The starting design is an 86-residue minibinder, modelled against a nucleotidyltransferase with a strand and a helix doing most of the touching.

Target sequence: MVKHKGFIAGGCFKNILSGERVKDIDVFFENEVDFLEAVDLFNSDDLVKEGWKFKYRNEKVCAFQKEGEKTWIELIQSEFGTPEEILRSFDFTVAKMAYFKKEVESEGRSKVEYTILHHPNFFEHLHMKRLVIDENIPFPISTWERTYRYAKYGYKMCRETKKKLLDAIRNTTPSENDLSMYNVGGWD

Starting design: MSSPKLRVRFSPNEDGSFHLITVTVDDDDDDDDDDEDDNTFVFEVSAEEAEAFESDDILAQIDTFEVLKRILKVYYKLHLAYLKQN

Predicted structure:
């Protein structure tokens, strides 16, 4: 009885493949129950004895860090869904990679298969350092701000992405909350 | 004693909206039957790494991440070589 207890998705894969430091590993869940079970796991006596420490929690994230390591594990509660659903909610194709496990049957026995799910153009856009949005811009102001962060790493929007983002911004009334780095569509 | 192996296969999903890289622990000795297409390759790992890929908890998923990095880097290089040849 294997459950998805979470899957890793988002900007950490771009960092890995570009030789950049991975600051955060973001873990998503299909539902709130799985998220809460993971929080309980990271707070368990066994993991505390192994050096895992709670760092902070807000309405979107519960974060932990293992003692002596710089990379944080962020458990995400702002959005739930399957790996496919979560990746479709992301803006840039270079953020659309997820790593998870699933149970498969082979000859009447269950075994675990690890899967990397990614956008078909993920590697090409990563190589070219091209920002492409081919589906959703759920938070246009947050996406606009993320373009500045990606520009530090040499990424540039293609022409169609520029037009799509400008059109989305034109149809939006910005607010101070739109500038929050914890907006759902822009995890990195 | 030979090192355990991971079988790595890539394919599109059902409607082609995403691509998949699947990783399983190779646990048999009849490799002749398993070379069925060009979308599969074998990656040698330690026994500890292979055991982590058989676990179903989130800690194992974090622990396998270093092997994942190696797999992704190999796949990325193969993908770039394909793009240059097209």
């Amino acid at each position: 009885m294997v459950k998805h207890k979470g899957f890793i998705a988002g900007g950490c894969f771009k960092n890995i493949l570009s030789g950049e430091r991975v600051k955060d590993i973001d873990v998503f869940f299909e539902n709130e129950v799985d998220f809460l079970e993971a929080v309980d796991l990271f707070n368990s006596d066994d993991l505390v004895k192994e050096g895992w420490k709670f760092k902070y929690r807000n309405e979107k994230v519960c974060a932990f860090q293992k003692e002596g390591e710089k990379t944080w594990i962020e458990l995400i509660q702002s959005e739930f869904g399957t790996p496919e659903e979560i990746l479709r909610s992301f803006d840039f194709t270079v953020a659309k990679m997820a790593y998870f496990k699933k149970e498969v049957e082979s000859e009447g026995r269950s075994k675990v298969e690890y899967t990397i799910l990614h956008h078909p153009n993920f590697f090409e856009h990563l190589h070219m350092k091209r920002l492409v949005i081919d589906e959703n811009i759920p938070f246009p102001i947050s996406t606009w701000e993320r373009t500045y962060r990606y520009a530090k790493y040499g990424y540039k929007m293609c022409r169609e992405t520029k037009k799509k983002l400008l059109d989305a911004i034109r149809n939006t009334t910005p607010s101070e909350n739109d500038l929050s780095m914890y907006n759902v569509g822009g995890w990195d | 004693m030979s090192s355990p192996k991971l079988r790595v296969r890539f394919s599109p999903n059902e409607d082609g909206s995403f691509h998949l890289i699947t990783v399983t622990v190779d646990d048999d000795d009849d490799d002749d039957d398993d070379d069925e297409d060009d979308n599969t390759f074998v990656f040698e790992v330690s026994a500890e790494e292979a055991e982590a890929f058989e676990s179903d908890d989130i800690l194992a998923q974090i622990d396998t991440f270093e092997v994942l990095k190696r797999i992704l880097k190999v796949y990325y290089k193969l993908h770039l070589a394909y793009l240059k040849q097209n």

The binder's second strand pairs with the target strand running through Tyr114, Ile116 and His118. Its second helix lies across a largely nonpolar stretch of the target, from Phe42 past Phe13 and Tyr99 to Phe123. All structures here are computed, and every verdict on binding is a prediction drawn from a modelled interface, not a measurement. Mutations are always in the binder, and each mutant is built on and compared with the current lead, initially the starting design.

Problem: What happens when the pairing strand takes H19N and I21L?

Solution: Predicted binding is essentially unchanged, and the pair is not kept. Asn19 gives up target Pro120, and Leu21 gives up target His118. Their backbone hydrogen bonds to target His118 and Ile116 survive, however, which may be why the lost side-chain contacts matter little.

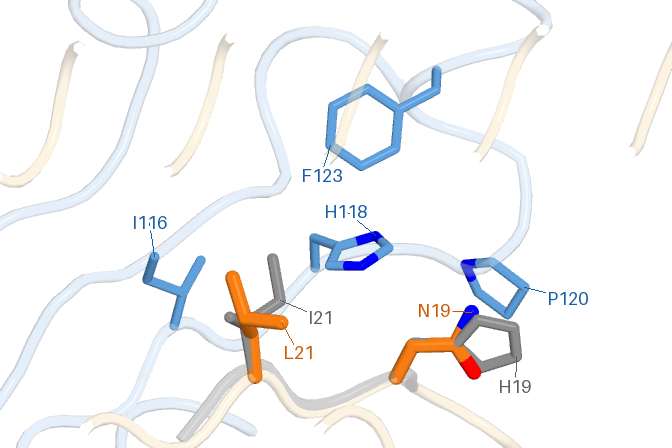
H19N and I21L near target Ile116, His118, Pro120 and Phe123, with old side chains gray, new ones orange and target residues blue. Only one of the repeated predictions is pictured each time, with dashes for its possible hydrogen bonds; the description keeps to bonds found in a majority of the models.

Problem: How do two tyrosines fare, T22Y in the strand and T64Y in the second helix?

Solution: They are computed to be unfavorable and are dropped. Tyr22 adds target Thr115 to its contact with Glu113. But Thr64 hydrogen-bonded to target Tyr99, whereas Tyr64 finds no stable partner, and the binder's Gln61 and Phe65 also lose contacts with that tyrosine. A large ring may fit poorly at 64, though the mutations are not tested separately.

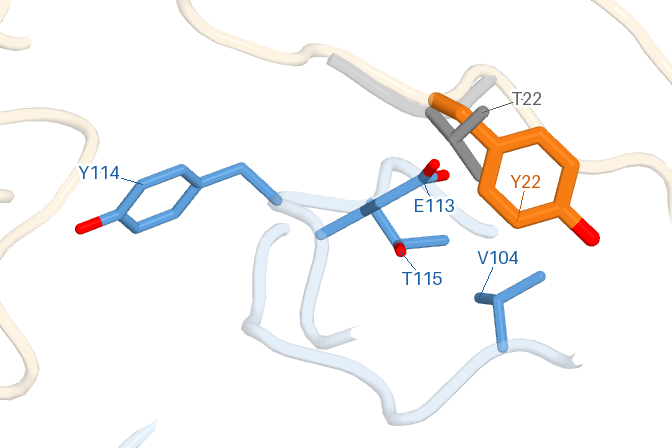
T22Y beside target Val104, Glu113, Tyr114 and Thr115.

Problem: Suppose the first strand takes K5R and the second helix F65M. What follows?

Solution: This mutant is predicted to boost binding and becomes the current lead. Neither residue at 5 holds a lasting target contact. Met65 retains target Ile8, Phe13 and Tyr99 but releases Ile16 and Ile25, while the binder's Ile58 and Leu59 gain target Val27 and Trp52. Flexible methionine may let the helix settle better than a rigid ring does, although Arg5 could also contribute.

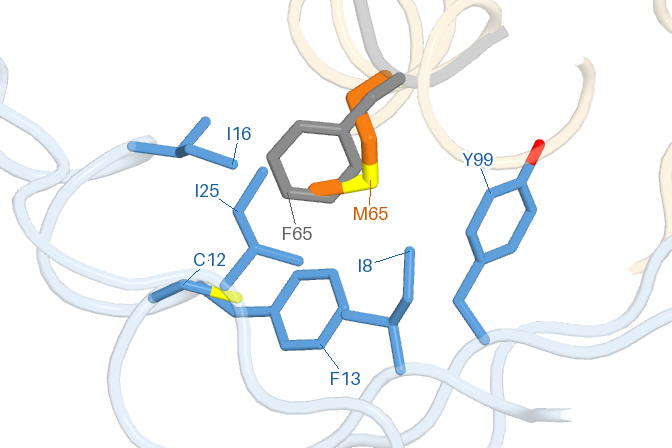
F65M among target Ile8, Cys12, Phe13, Ile16, Ile25 and Tyr99.

Problem: What comes of S17A, in the loop before the pairing strand, with Y76I in the second helix?

Solution: The pair is computed to be neutral, so the lead stands. Ala17 has no hydroxyl to continue serine's hydrogen bond to target Arg88. Tyr76 lay against target Leu17, Phe123, Leu126 and His127, of which Ile76 reaches only Phe123. These contacts appear dispensable.

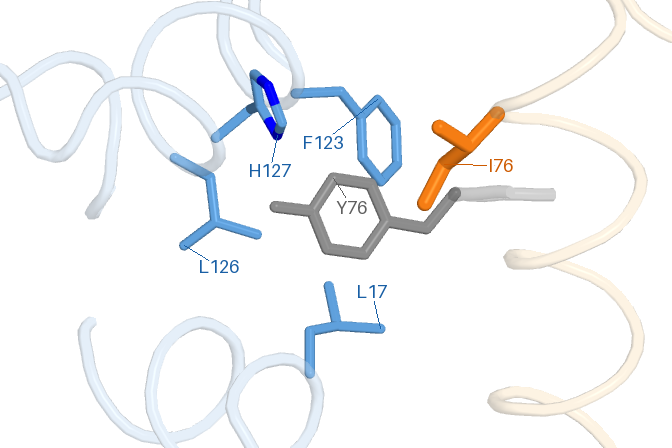
Y76I with target Leu17, Phe123, Leu126 and His127.

Problem: Where do T22H in the strand and S55D in the loop between the helices leave the design?

Solution: Predicted binding stays level, and neither is adopted. His22 remains against target Glu113 and adds a hydrogen bond to Thr115. Asp55 keeps serine's bond to target Tyr114, which uses the binder's backbone. An added hydrogen bond may gain little when water could satisfy the same groups.

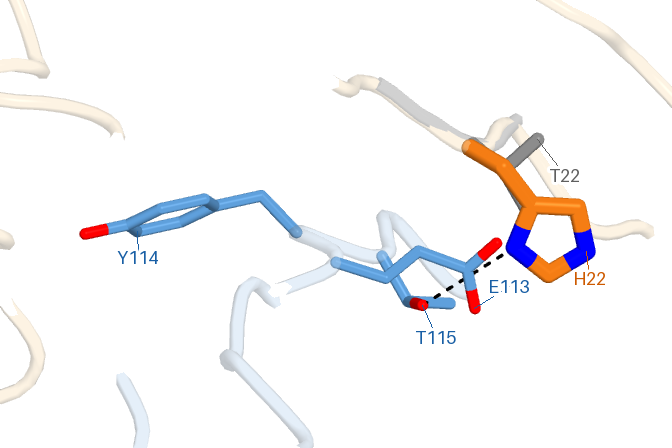
T22H next to target Glu113, Tyr114 and Thr115.

Problem: What if charges enter the strand and the second helix, as H19R and L68E?

Solution: Together they are predicted to diminish binding and are set aside. Arg19 forms a salt bridge with target Glu113 but loses histidine's backbone pairing with His118, suggesting a displaced strand. Glu68 hydrogen-bonds to target Tyr99 while abandoning leucine's contact with Ile116. Either the displacement or a carboxylate in nonpolar surroundings could be responsible.

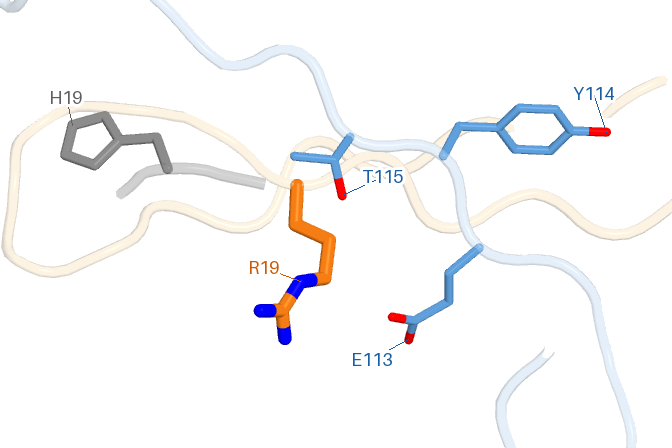
H19R near target Glu113, Tyr114 and Thr115, with the old binder laid onto the new pose.

Problem: How does the pairing strand respond to L20G and V23I?

Solution: No appreciable change is computed, and the lead remains. Leu20 rested on target Leu117, which glycine only grazes. Ile23 preserves valine's backbone pairing with target Tyr114. This part of the strand seems to rely more on its main chain than on side-chain bulk.

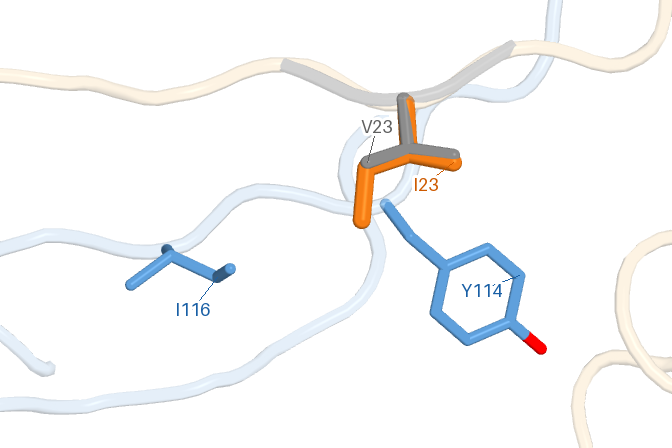
V23I alongside target Tyr114 and Ile116.

Problem: What is the effect of S17Q in the loop with M65I in the second helix?

Solution: The effect is computed to be unfavorable, so Ser17 and Met65 stay. Gln17 keeps the hydrogen bond to target Arg88 and adds one to Glu135. Ile65 holds target Ile8 and gains Ile25, but loses Phe13 and Tyr99. The likelier culprit is isoleucine, whose shorter, branched side chain may be unable to reach both rings.

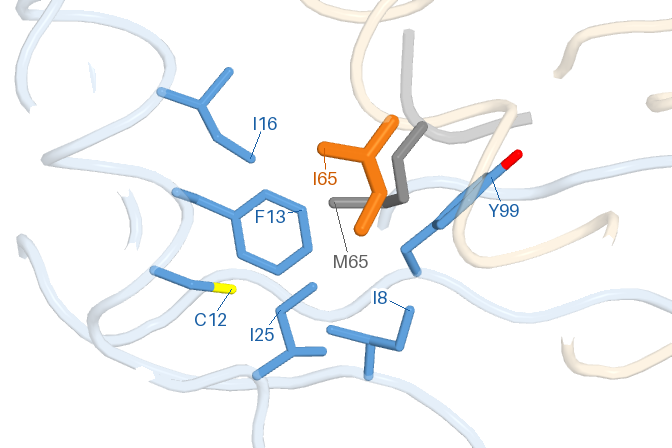
M65I amid target Ile8, Cys12, Phe13, Ile16, Ile25 and Tyr99.

Problem: Take L20W in the strand and D56R between the helices. Does anything change?

Solution: Binding is predicted to hold steady, and the mutant is passed over. Trp20 spreads beyond target Leu117 to Phe100 and Thr115. Asp56 sat near the like charge of target Glu103, with which Arg56 now makes a salt bridge. Both look attractive, and the contacts do not explain the absence of a gain.

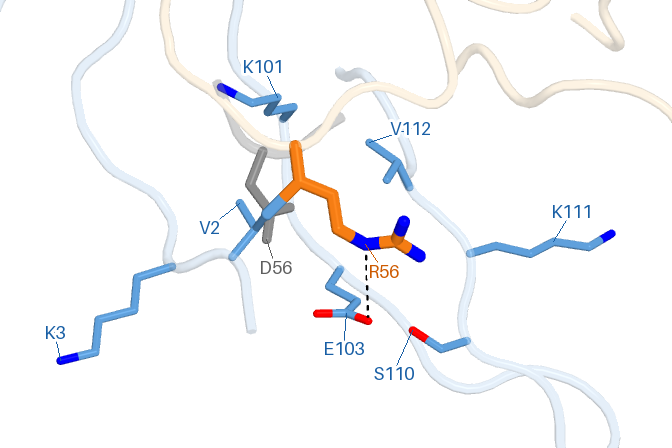
D56R with target Val2, Lys3, Lys101, Glu103, Ser110, Lys111 and Val112.

Problem: What do the smaller side chains of I58V and L72T do in the second helix?

Solution: They are predicted to diminish binding and are discarded. Ile58 touched target His4 and Val27, whereas Val58 merely brushes His4. Thr72 trades leucine's contact with target Met97 for Phe123, and the binder's Gln61 comes away from target Tyr99. Shorter, branched residues may anchor this helix less well.

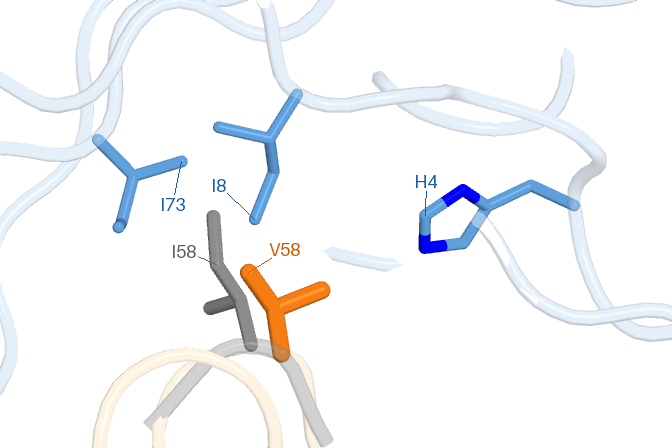
I58V near target His4, Ile8 and Ile73, with the old binder laid onto the new pose.

Problem: How about F53N in the first helix with L72F in the second?

Solution: This mutant is computed to be strongly unfavorable, and the lead is retained. Asn53 stays against target Tyr114 and adds a backbone hydrogen bond to it. Phe72 keeps target Met97 and gains Leu17 and Phe123. Elsewhere, the binder's Gln61 loses its bond to target Tyr99, and Tyr76 leaves target Leu126. The contacts hardly explain so large a drop; crowding at 72 or the missing ring at 53 might.

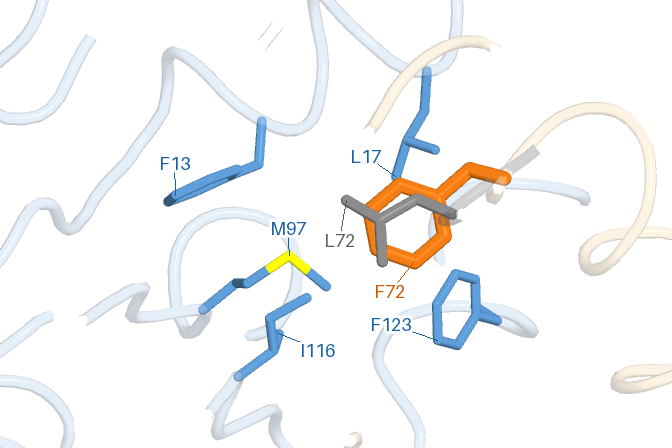
L72F among target Phe13, Leu17, Met97, Ile116 and Phe123.

Problem: What results from S17W in the loop and I21V in the strand?

Solution: The result is computed to be neutral, and neither carries forward. Trp17 replaces serine's hydrogen bond with broad contact over target Leu87, Arg88, Lys96 and Leu117 through Pro120. Val21 loses isoleucine's backbone pairing with target Ile116 and only skims the target strand. A gain and a loss may be cancelling.

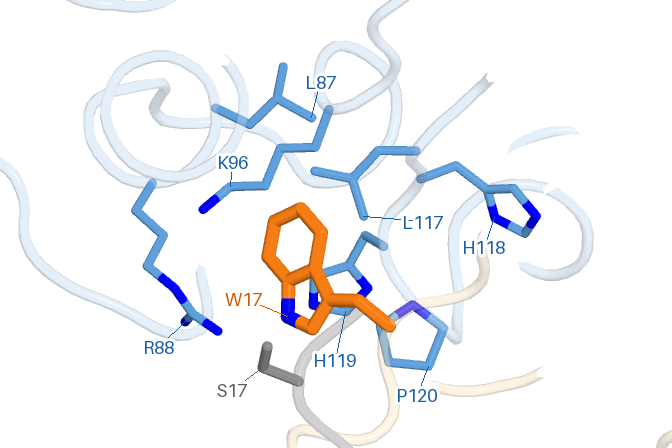
S17W with target Leu87, Arg88, Lys96, Leu117, His118, His119 and Pro120.

Problem: What happens to the second helix with L59R and T64Y?

Solution: The pair is predicted to diminish binding and is not kept. Arg59 retains target Leu47 and forms a salt bridge with Glu50, but surrenders leucine's contacts with Phe42 and Trp52. Tyr64 hydrogen-bonds to target Tyr114 instead of Tyr99. T64Y has now accompanied a decline with different partners, which casts suspicion on it, though losing nonpolar contact at 59 may also hurt.

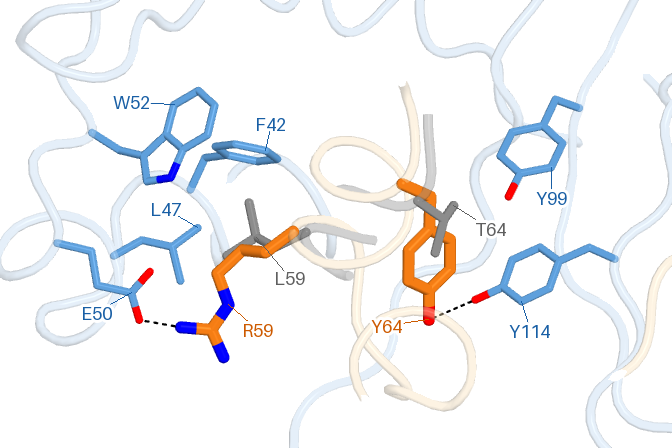
L59R and T64Y with target Phe42, Leu47, Glu50, Trp52, Tyr99 and Tyr114.

Problem: How do I21H in the strand and A52I in the first helix turn out?

Solution: They are predicted to diminish binding sharply, so both are dropped. His21 hydrogen-bonds to target Glu113, forfeiting the pairing with Ile116, and the binder's Phe18 leaves target Glu84, Leu87 and Arg88. Ile52, like alanine, scarcely meets target Tyr114. Val21 lost the same pairing without a net cost, so histidine's polarity and the wider displacement are plausible causes, though Ile52 cannot be excluded.

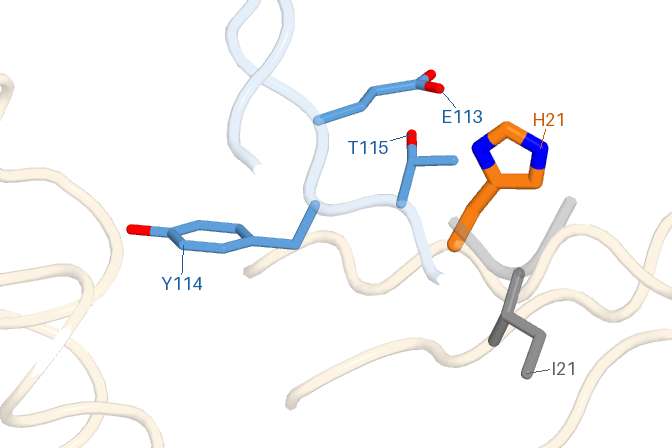
I21H near target Glu113, Tyr114 and Thr115, with the old binder laid onto the new pose.

Problem: What do P4S in the first strand and I58L in the second helix bring?

Solution: This mutant is computed to be favorable and takes over as the current lead. Position 4 has no persistent target contact before or after. Leu58 keeps isoleucine's contacts with target His4 and Val27 and adds a backbone hydrogen bond with His4, while the binder's Gln61 gains a bond to target Lys101. Leucine, branching farther from the backbone than isoleucine or valine, may seat the helix better, though Ser4 could help indirectly.

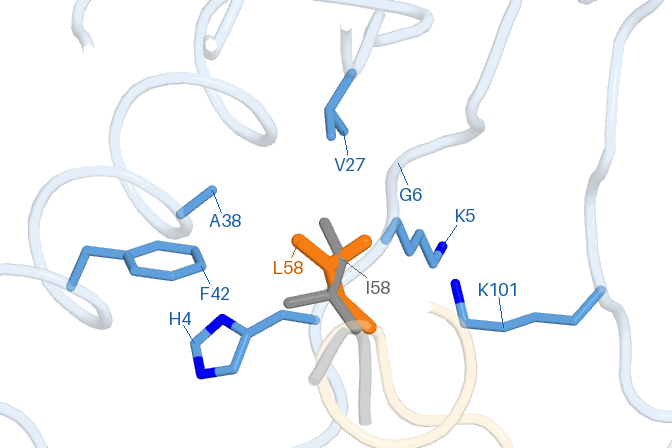
I58L with target His4, Lys5, Gly6, Val27, Ala38, Phe42 and Lys101.

Problem: What if the second helix gains lysines through E66K and L83K?

Solution: Predicted binding hardly moves, and the lead stands. Position 66 makes no sustained target contact with either charge. Lys83, like leucine, only grazes target Glu124 and forms no salt bridge. Both sites seem too peripheral to matter.

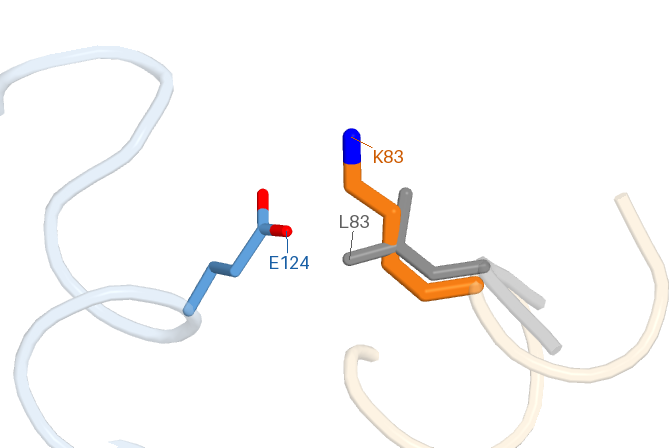
L83K near target Glu124.

The best design overall carries P4S, K5R, I58L and F65M. It is predicted to bind far better than the start, with a confidently modelled interface.

Final design: MSSSRLRVRFSPNEDGSFHLITVTVDDDDDDDDDDEDDNTFVFEVSAEEAEAFESDDLLAQIDTMEVLKRILKVYYKLHLAYLKQN

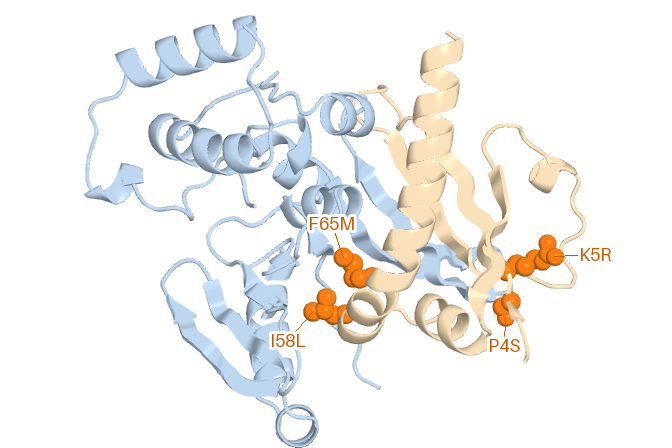
The final complex, with the target pale blue, the binder pale orange and side chains that differ from the start as orange spheres.

For this target, the predictions favor a strand paired through binder positions 19, 21 and 23 with target His118, Ile116 and Tyr114. An aliphatic residue suits 21, and the binder's Phe18 rests beside target Leu87 and Arg88. Along the second helix, they favor leucine at 58 against target His4 and Val27, and methionine at 65 against target Ile8, Phe13 and Tyr99. The best design also retains nonpolar leucines at 59, 68 and 72, with Gln61 and the small Thr64 hydrogen-bonded to target Tyr99.

The predictions discourage arginine at 19, histidine at 21, asparagine at 53, isoleucine at 52 or 65, valine at 58, charges at 59 or 68, tyrosine at 64, and threonine or phenylalanine at 72. Since mutations came in pairs, each preference is an inference. Binder positions 17, 20, 55, 56, 66, 76 and 83 appear tolerant, and extra contacts or salt bridges alone do not reliably improve predicted binding.